# Nanobody design against a bAvd-like domain-containing protein

The target is a bAvd-like domain-containing protein from Chroococcales.

Target sequence: MLGNLIIKELYNLLDQLITAQYAKNKLSYLEPLNGRLQVMRYQTRLLFDFGLVSQKRYQYASQLINEIGRELGGWIKSQQGKKGQK

Starting nanobody, numbered sequentially along the chain: QVQLVESGGGLVQAGGSLRLSCTASGRDARSLHMAWFRQAPGKERDRVSAIDRTGFLIWYHDSVKGRFTISRDNAKNTVYLQMNSLKPEDTAVYYCAAVHSILRAVLGGYSYWGQGTQVTVSS

Predicted structure:
């Protein structure tokens, strides 16, 4: 059940993304999540390299991590573009 | 463009089971994050269960945990909802929903909706 660790971490990250939707200063919530996502990418690869998750589960997890990363990056850029404070 | 067609609804006695199916078709019917919603008369539409495009992440509303199981067959572009131990409170129109964006799926912003299938659970 070592794949459950990856799932639990993904759920925790997704919960933080929901919280960021309601935050007044969204960047302060979003930017740390980029770092967490990179850690998750490394941890997922490590589990695969040690044979602790199947190739199929690794592929699925990696696809989702990459998708989340692209969308998180876009969200961060969108928030940075809102620097027009007038 | 994506079209969603639900099936499998009907009338069942309390304690019974039903299996709902939702088949996606259209040009970009692959790579969809999908969910089941339900709406009882006079109530808001609520998310019952969700599944990401790979099947790796699955979510259930607390009111259905342990009784309902979501699954998918990506070769058929179909998502299923197995509903066991049905209660009268489960009576509703059940809708299939889909979206390409994982963030929109998490935040509840689904782009495509089916017409719904009626589930009625009698006492």
């Amino acid at each position: 059940m070592l794949g459950n660790l990856i799932i639990k971490e993904l759920y925790n990250l997704l919960d933080q993304l929901i919280t960021a939707q309601y935050a007044k200063n969204k960047l302060s919530y979003l930017e740390p999540l980029n770092g967490r996502l990179q850690v998750m990418r490394y941890q997922t690869r490590l589990l695969f390299d040690f044979g602790l998750v199947s190739q199929k589960r690794y592929q699925y997890a990696s696809q989702l991590i990459n998708e989340i990363g692209r969308e998180l990056g876009g969200w961060i850029k969108s928030q940075q573009g809102k620097k027009g404070q007038k | 463009q994506v079209q969603l067609v639900e099936s499998g609804g009907g009338l069942v006695q309390a304690g019974g089971s039903l299996r709902l199916s939702c088949t996606a078709s259209g040009r970009d019917a692959r790579s969809l994050h999908m969910a089941w919603f339900r709406q009882a008369p006079g109530k808001e539409r609520d998310r019952v269960s969700a599944i990401d495009r790979t099947g790796f992440l699955i979510w259930y509303h607390d009111s259905v945990k342990g009784r309902f199981t979501i699954s998918r067959d990506n070769a058929k572009n179909t998502v299923y909802l197995q509903m066991n131990s049905l209660k009268p409170e489960d009576t509703a129109v059940y809708y299939c929903a889909a979206v390409h964006s994982i963030l929109r799926a998490v935040l509840g912003g689904y782009s495509y909706w089916g017409q719904g299938t009626q589930v009625t659970v009698s006492s």

All structures and outcomes here are computed predictions, and none comes from a binding experiment.

## CDR2 and CDR3 against the target helices

Trial 1 makes two replacements in the binder's CDR2, D52E+L57F. D52 rests against the target's L64, while L57 lies among the target's L10, Y11 and L64. The variant is expected to be a weaker binder than the starting design, and it has no reliable predicted position on the target. Both new side chains are larger and may crowd the area around L64, but this trial cannot separate their effects.

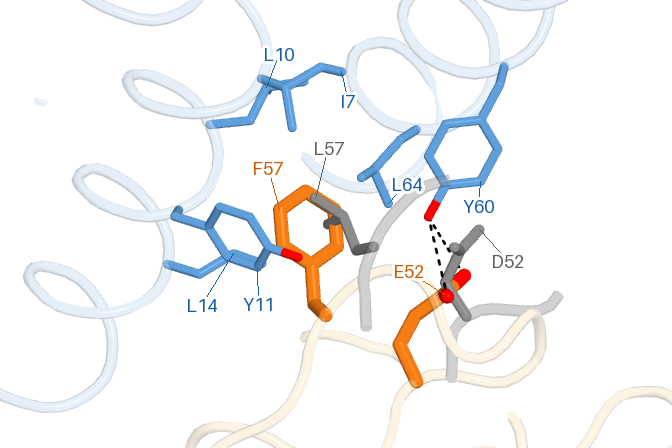
D52E+L57F near the target's L10, Y11 and L64, with old side chains in gray, new ones in orange and target residues in blue. In every panel, a dashed line is a polar contact in that particular model; the text counts only contacts that most of the models share.

Trial 2 starts again from the original nanobody and makes L107F in CDR3, where the leucine touches the target's I18 and Q21. A much stronger binder is expected, and this becomes the best design so far. F107 keeps those contacts and also reaches the target's L17 and W75. The broad ring probably covers a largely hydrophobic patch that leucine only partly fills, with the tryptophan offering an aromatic partner.

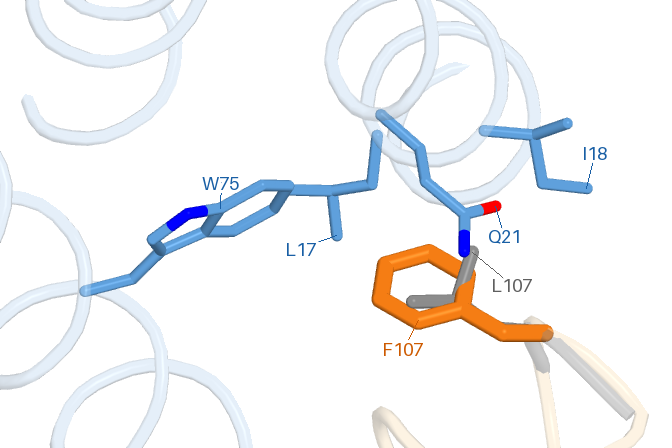
L107F beside the target's L17, I18, Q21 and W75.

Trial 3 makes I102R+F107T in CDR3. The binder's I102 lies against the target's L64, E67, I68 and E71, and its backbone forms hydrogen bonds with both glutamates. F107 covers the patch from L17 to W75. This pair is expected to be a far weaker binder than the best design so far, and no dependable complex emerges. Arginine might seem suited to the nearby glutamates, but it replaces a compact hydrophobic group just as threonine removes the ring at 107. Either change could be responsible.

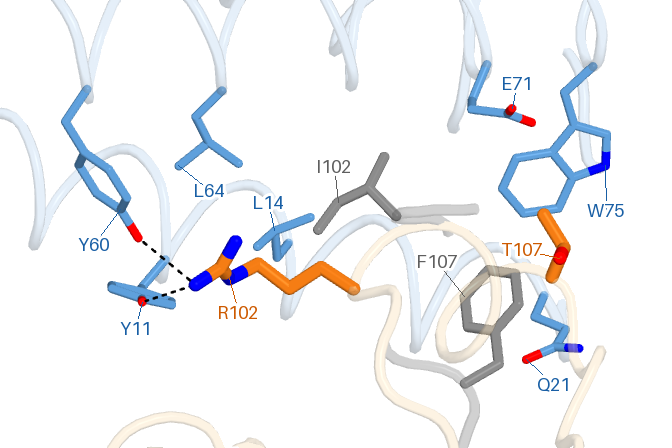
I102R+F107T, with target residues including L64, E71, Q21 and W75.

## CDR2 around the target's Y60 and E67

Trial 4 tests R53Y, replacing a binder arginine that forms a salt bridge with the target's E67. Compared with the L107F design, the result is expected to be a much weaker binder. Its placement is too uncertain to assign contacts to the tyrosine. A tyrosine can donate a hydrogen bond but carries no positive charge, so losing the ion pair is a plausible cause.

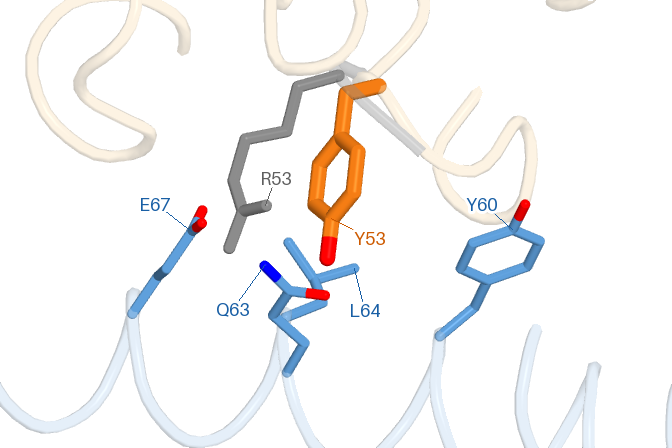
R53Y near the target's Y60, Q63, L64 and E67.

In trial 5 the replacement is F56N. The binder's phenylalanine sits among the target's I6, I7, L10, Y60 and A61. Here the expectation is a far weaker binder, with no trustworthy binding mode. These surroundings are mostly nonpolar, and a small amide would probably leave space unfilled while finding few partners for its polar atoms.

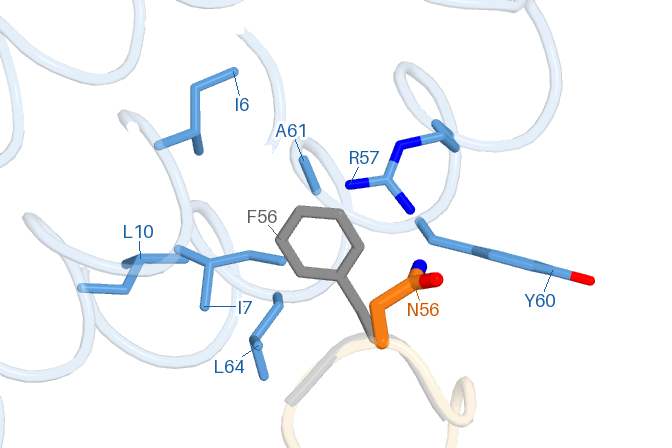
F56N laid onto the earlier design's pose, among target residues including I6, I7, L10, Y60 and A61.

## CDR3 beside the target's E71 and Q21

Trial 6 combines S101L+G109R. The binder's S101 forms a hydrogen bond with the target's E71, and G109 has no consistent contact with the target. Together they are expected to make a stronger binder, so both join F107 in the best design so far. L101 now leans against E71, and R109 forms a hydrogen bond with the target's Q21. Elsewhere, binder D52 loses contact with target L64, binder F56 with target I6, and the backbone of I102 no longer bonds to E67. The added surface and longer polar reach may outweigh these losses, although neither replacement can be credited alone.

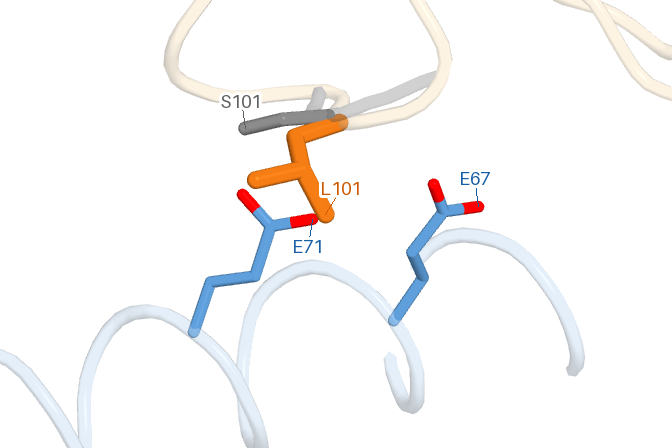
S101L beside the target's E67 and E71.

Trial 7 introduces I102G into this new design. The binder's isoleucine touches the target's L64, E67 and I68, with a backbone hydrogen bond to E71. With glycine, the nanobody is expected to be a much weaker binder and cannot be placed with confidence. Glycine retains the backbone atoms for that bond, which suggests that the side chain matters too. It may both cover the nonpolar surface at L64 and I68 and hold the loop in shape.

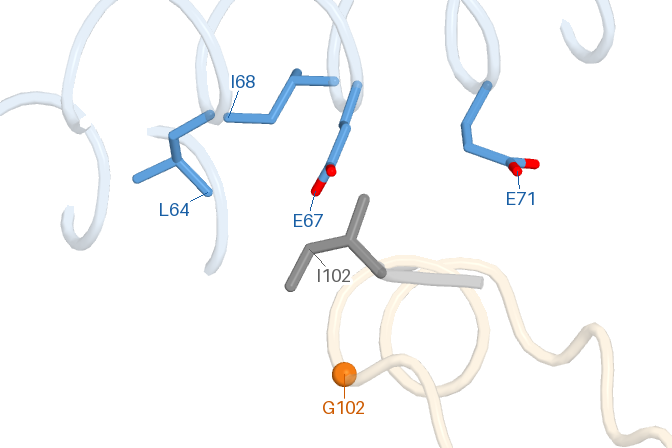
I102G near the target's L64, E67, I68 and E71.

## The CDR2 surface at Y60 and the adjoining loop contacts

Trial 8 makes T54L in CDR2, where the threonine touches the target's Y60. The variant is expected to be a stronger binder and takes over as the best design so far. L54 extends across the target's Y60, Q63 and L64. The binder's D52 and F56 also gain contact with L64, while I102 gives it up. Leucine is longer and more hydrophobic than threonine, and it likely helps CDR2 fit more closely over this stretch of helix.

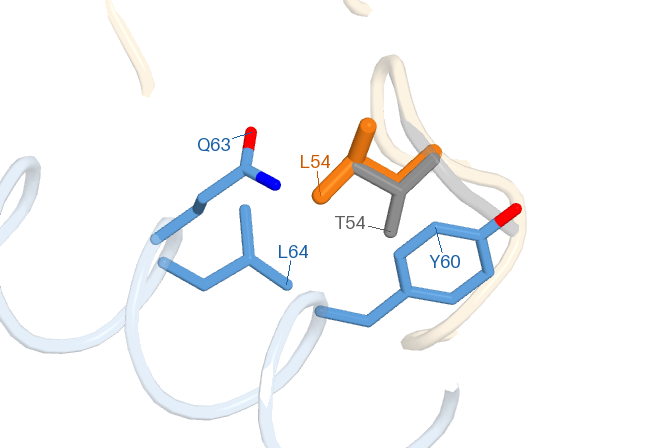
T54L against the target's Y60, Q63 and L64.

Trial 9 pairs R53Q+F107L. The binder's R53 supplies the salt bridge to target E67, and F107 contacts target L17, I18, Q21 and W75. Against the design carrying L54, a far weaker binder is expected, and the prediction offers no credible arrangement of the complex. Glutamine removes the charge, while leucine undoes the gain of trial 2. Both losses fit earlier results, but their shares are unknown.

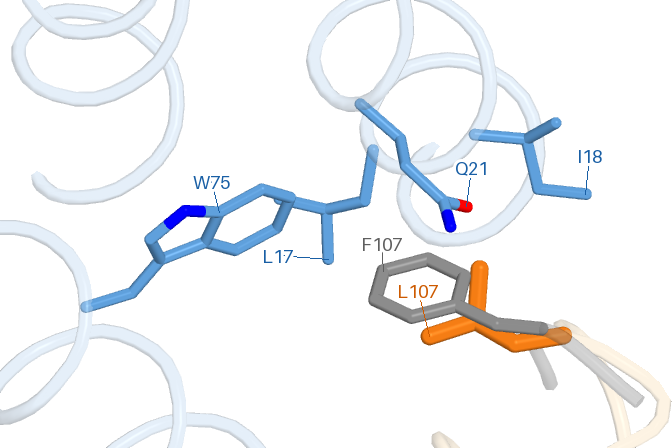
F107L near the target's L17, I18, Q21 and W75.

Trial 10 tries H100A in CDR3, at a histidine that only grazes the target's E67. This version is expected to be neither a stronger nor a weaker binder to any clear degree, and the best design so far keeps H100. Alanine has the same marginal contact with E67. The histidine ring therefore seems to contribute little to the interface.

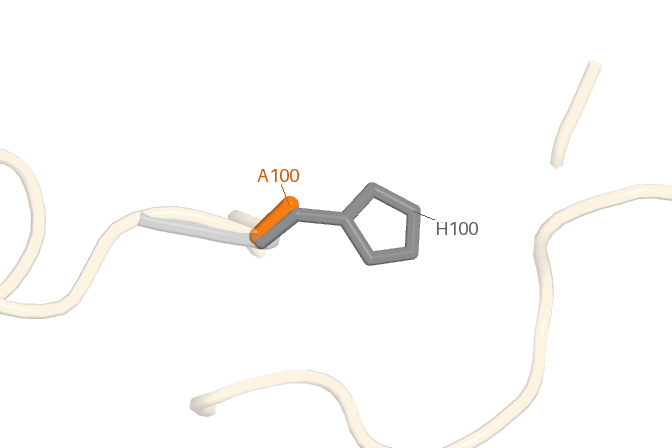
H100A, with no target residue close enough to be drawn.

Trial 11 makes L103Y. The binder's L103 lies against the target's E71 and forms a backbone hydrogen bond with it. The tyrosine variant is expected to be a much weaker binder. The nanobody adopts a different pose, in which Y103 touches the target's E67 and has neither of the E71 contacts. The longer, rigid side chain may not fit where leucine sits, so the aromatic gain at 107 does not appear to extend to this position.

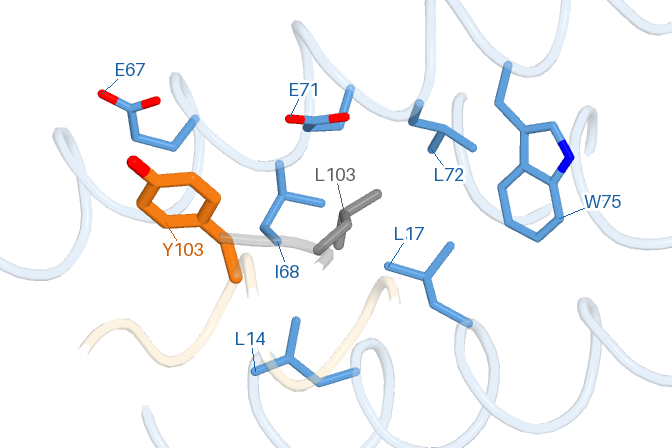
L103Y among target residues including L17, E67, E71 and W75.

## The patches at the target's L64, Y11 and W75

Trial 12 tests D52M, at the binder aspartate that rests against the target's L64. The expected result is a weaker binder than the best design so far. The pose changes here too, leaving M52 only brushing the target's I18. Methionine might look a natural neighbor for leucine, and the contacts do not explain why it fares worse. Both this replacement and D52E lengthen the side chain, so a short residue may suit the space or the loop better.

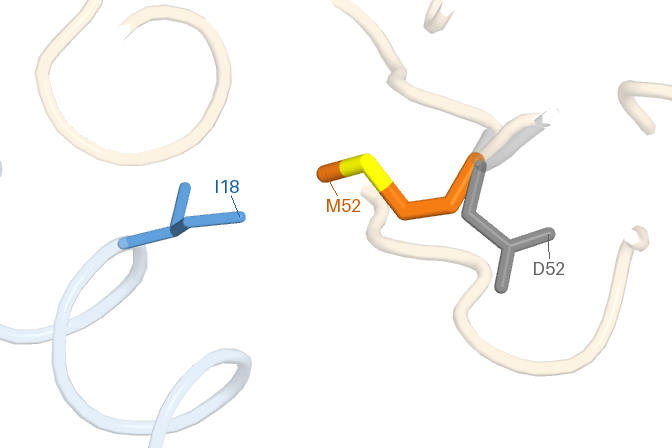
D52M near the target's I18, with the old binder laid onto the new pose.

Trial 13 makes L57F on its own. The binder's leucine still nestles among the target's L10, Y11 and L64. The nanobody is expected to become a far weaker binder, with no reliable docking position. Phenylalanine is hydrophobic too, so its size or shape is the likely problem. L57F may thus have contributed to the loss in trial 1, although that trial used an earlier design.

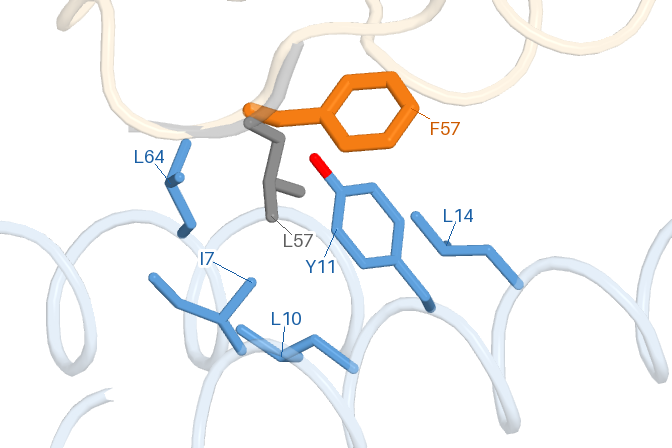
L57F laid onto the earlier design's pose, near the target's I7, L10, Y11, L14 and L64.

Trial 14 combines I102L+F107D. The binder's I102 touches target E67 and I68 and bonds to E71 through its backbone, while F107 spans L17, I18, Q21 and W75. A much weaker binder is expected from the pair, and its position on the target is unresolved. Aspartate would put a charge on a largely hydrophobic patch, which could be enough to account for the result. Whether leucine alone is tolerated at 102 remains open.

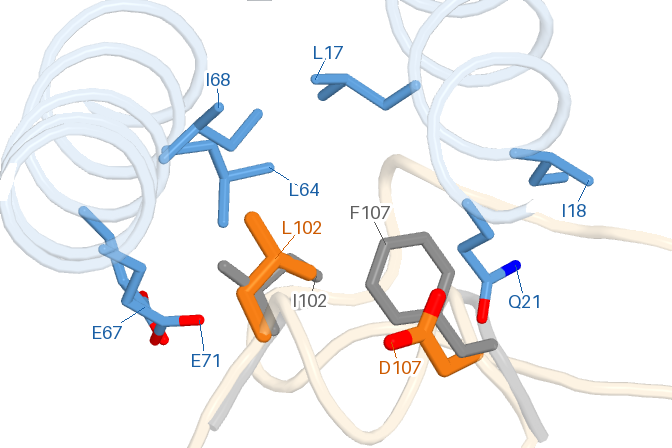
I102L+F107D laid onto the earlier design's pose, with target residues including L17, I18, Q21, I68 and E71.

Trial 15 makes L57D, again replacing the binder leucine that contacts target L10, Y11 and L64. This design is expected to be a far weaker binder, and the prediction does not settle on a convincing complex. Burying a carboxylate among those residues would be costly. Taken with L57F, the result suggests that the site needs both hydrophobic character and a shape close to leucine's.

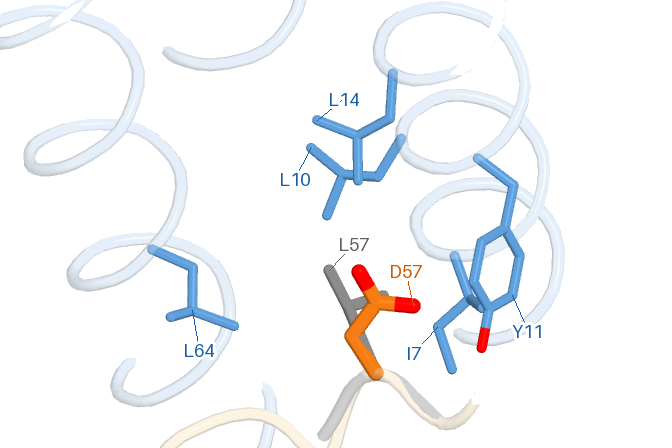
L57D laid onto the earlier design's pose, near the target's I7, L10, Y11, L14 and L64.

Trial 16 tests F107A, at the binder ring that lies over target L17, I18, Q21 and W75. Relative to the best design so far, it is expected to be a much weaker binder. A107 makes no lasting contact with the target. The binder's L103 picks up a contact with W75, but this apparently cannot compensate. As a single replacement, it supports the view that the large side chain at 107 is a major contributor.

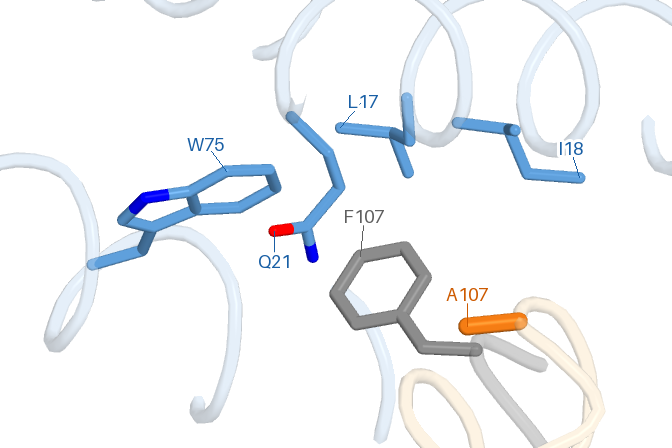
F107A near the target's L17, I18, Q21 and W75.

## What the target wants from a binder

The best design overall comes from trial 8 and carries T54L+S101L+L107F+G109R. It is expected to be a much stronger binder than the starting nanobody, and its interface is predicted with confidence.

Final sequence: QVQLVESGGGLVQAGGSLRLSCTASGRDARSLHMAWFRQAPGKERDRVSAIDRLGFLIWYHDSVKGRFTISRDNAKNTVYLQMNSLKPEDTAVYYCAAVHLILRAVFGRYSYWGQGTQVTVSS

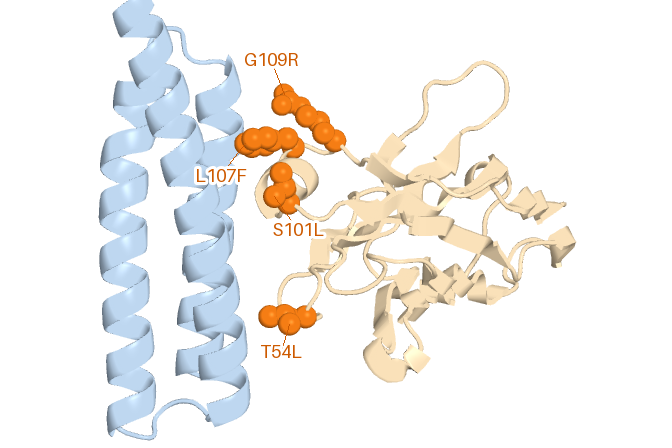
The final complex, with the target in pale blue, the binder in pale orange and side chains that differ from the start as orange spheres.

The predictions favor hydrophobic side chains sized to each patch on the target's helices. In CDR3, that means an aromatic ring at 107 over target L17, I18, Q21 and W75, isoleucine at 102 against I68, and leucine at 103 beside E71. In CDR2, it means leucine at 54 across target Y60, Q63 and L64, phenylalanine at 56 near I7, Y60 and A61, and leucine at 57 among L10, Y11 and L64.

Among polar contacts, the predictions favor a positive charge at binder position 53 facing target E67. L101 beside target E71 and R109 bonding to Q21 are supported only as a pair. The final model also has hydrogen bonds from binder H33 to target E67, from the I58 backbone to Y11, and from the I102 and L103 backbones to E71. Binder V106 covers target L14 and I18, though neither it, H33 nor I58 is varied in these trials.

The changes to avoid in the binder, by these predictions, are shrinking 102 or 107, putting polar or charged groups at 56 or 57, and removing the charge at 53. Extra bulk is also disfavored at 52, 57 and 103, even when it is hydrophobic. Position 100 accepts alanine with no clear change in predicted binding.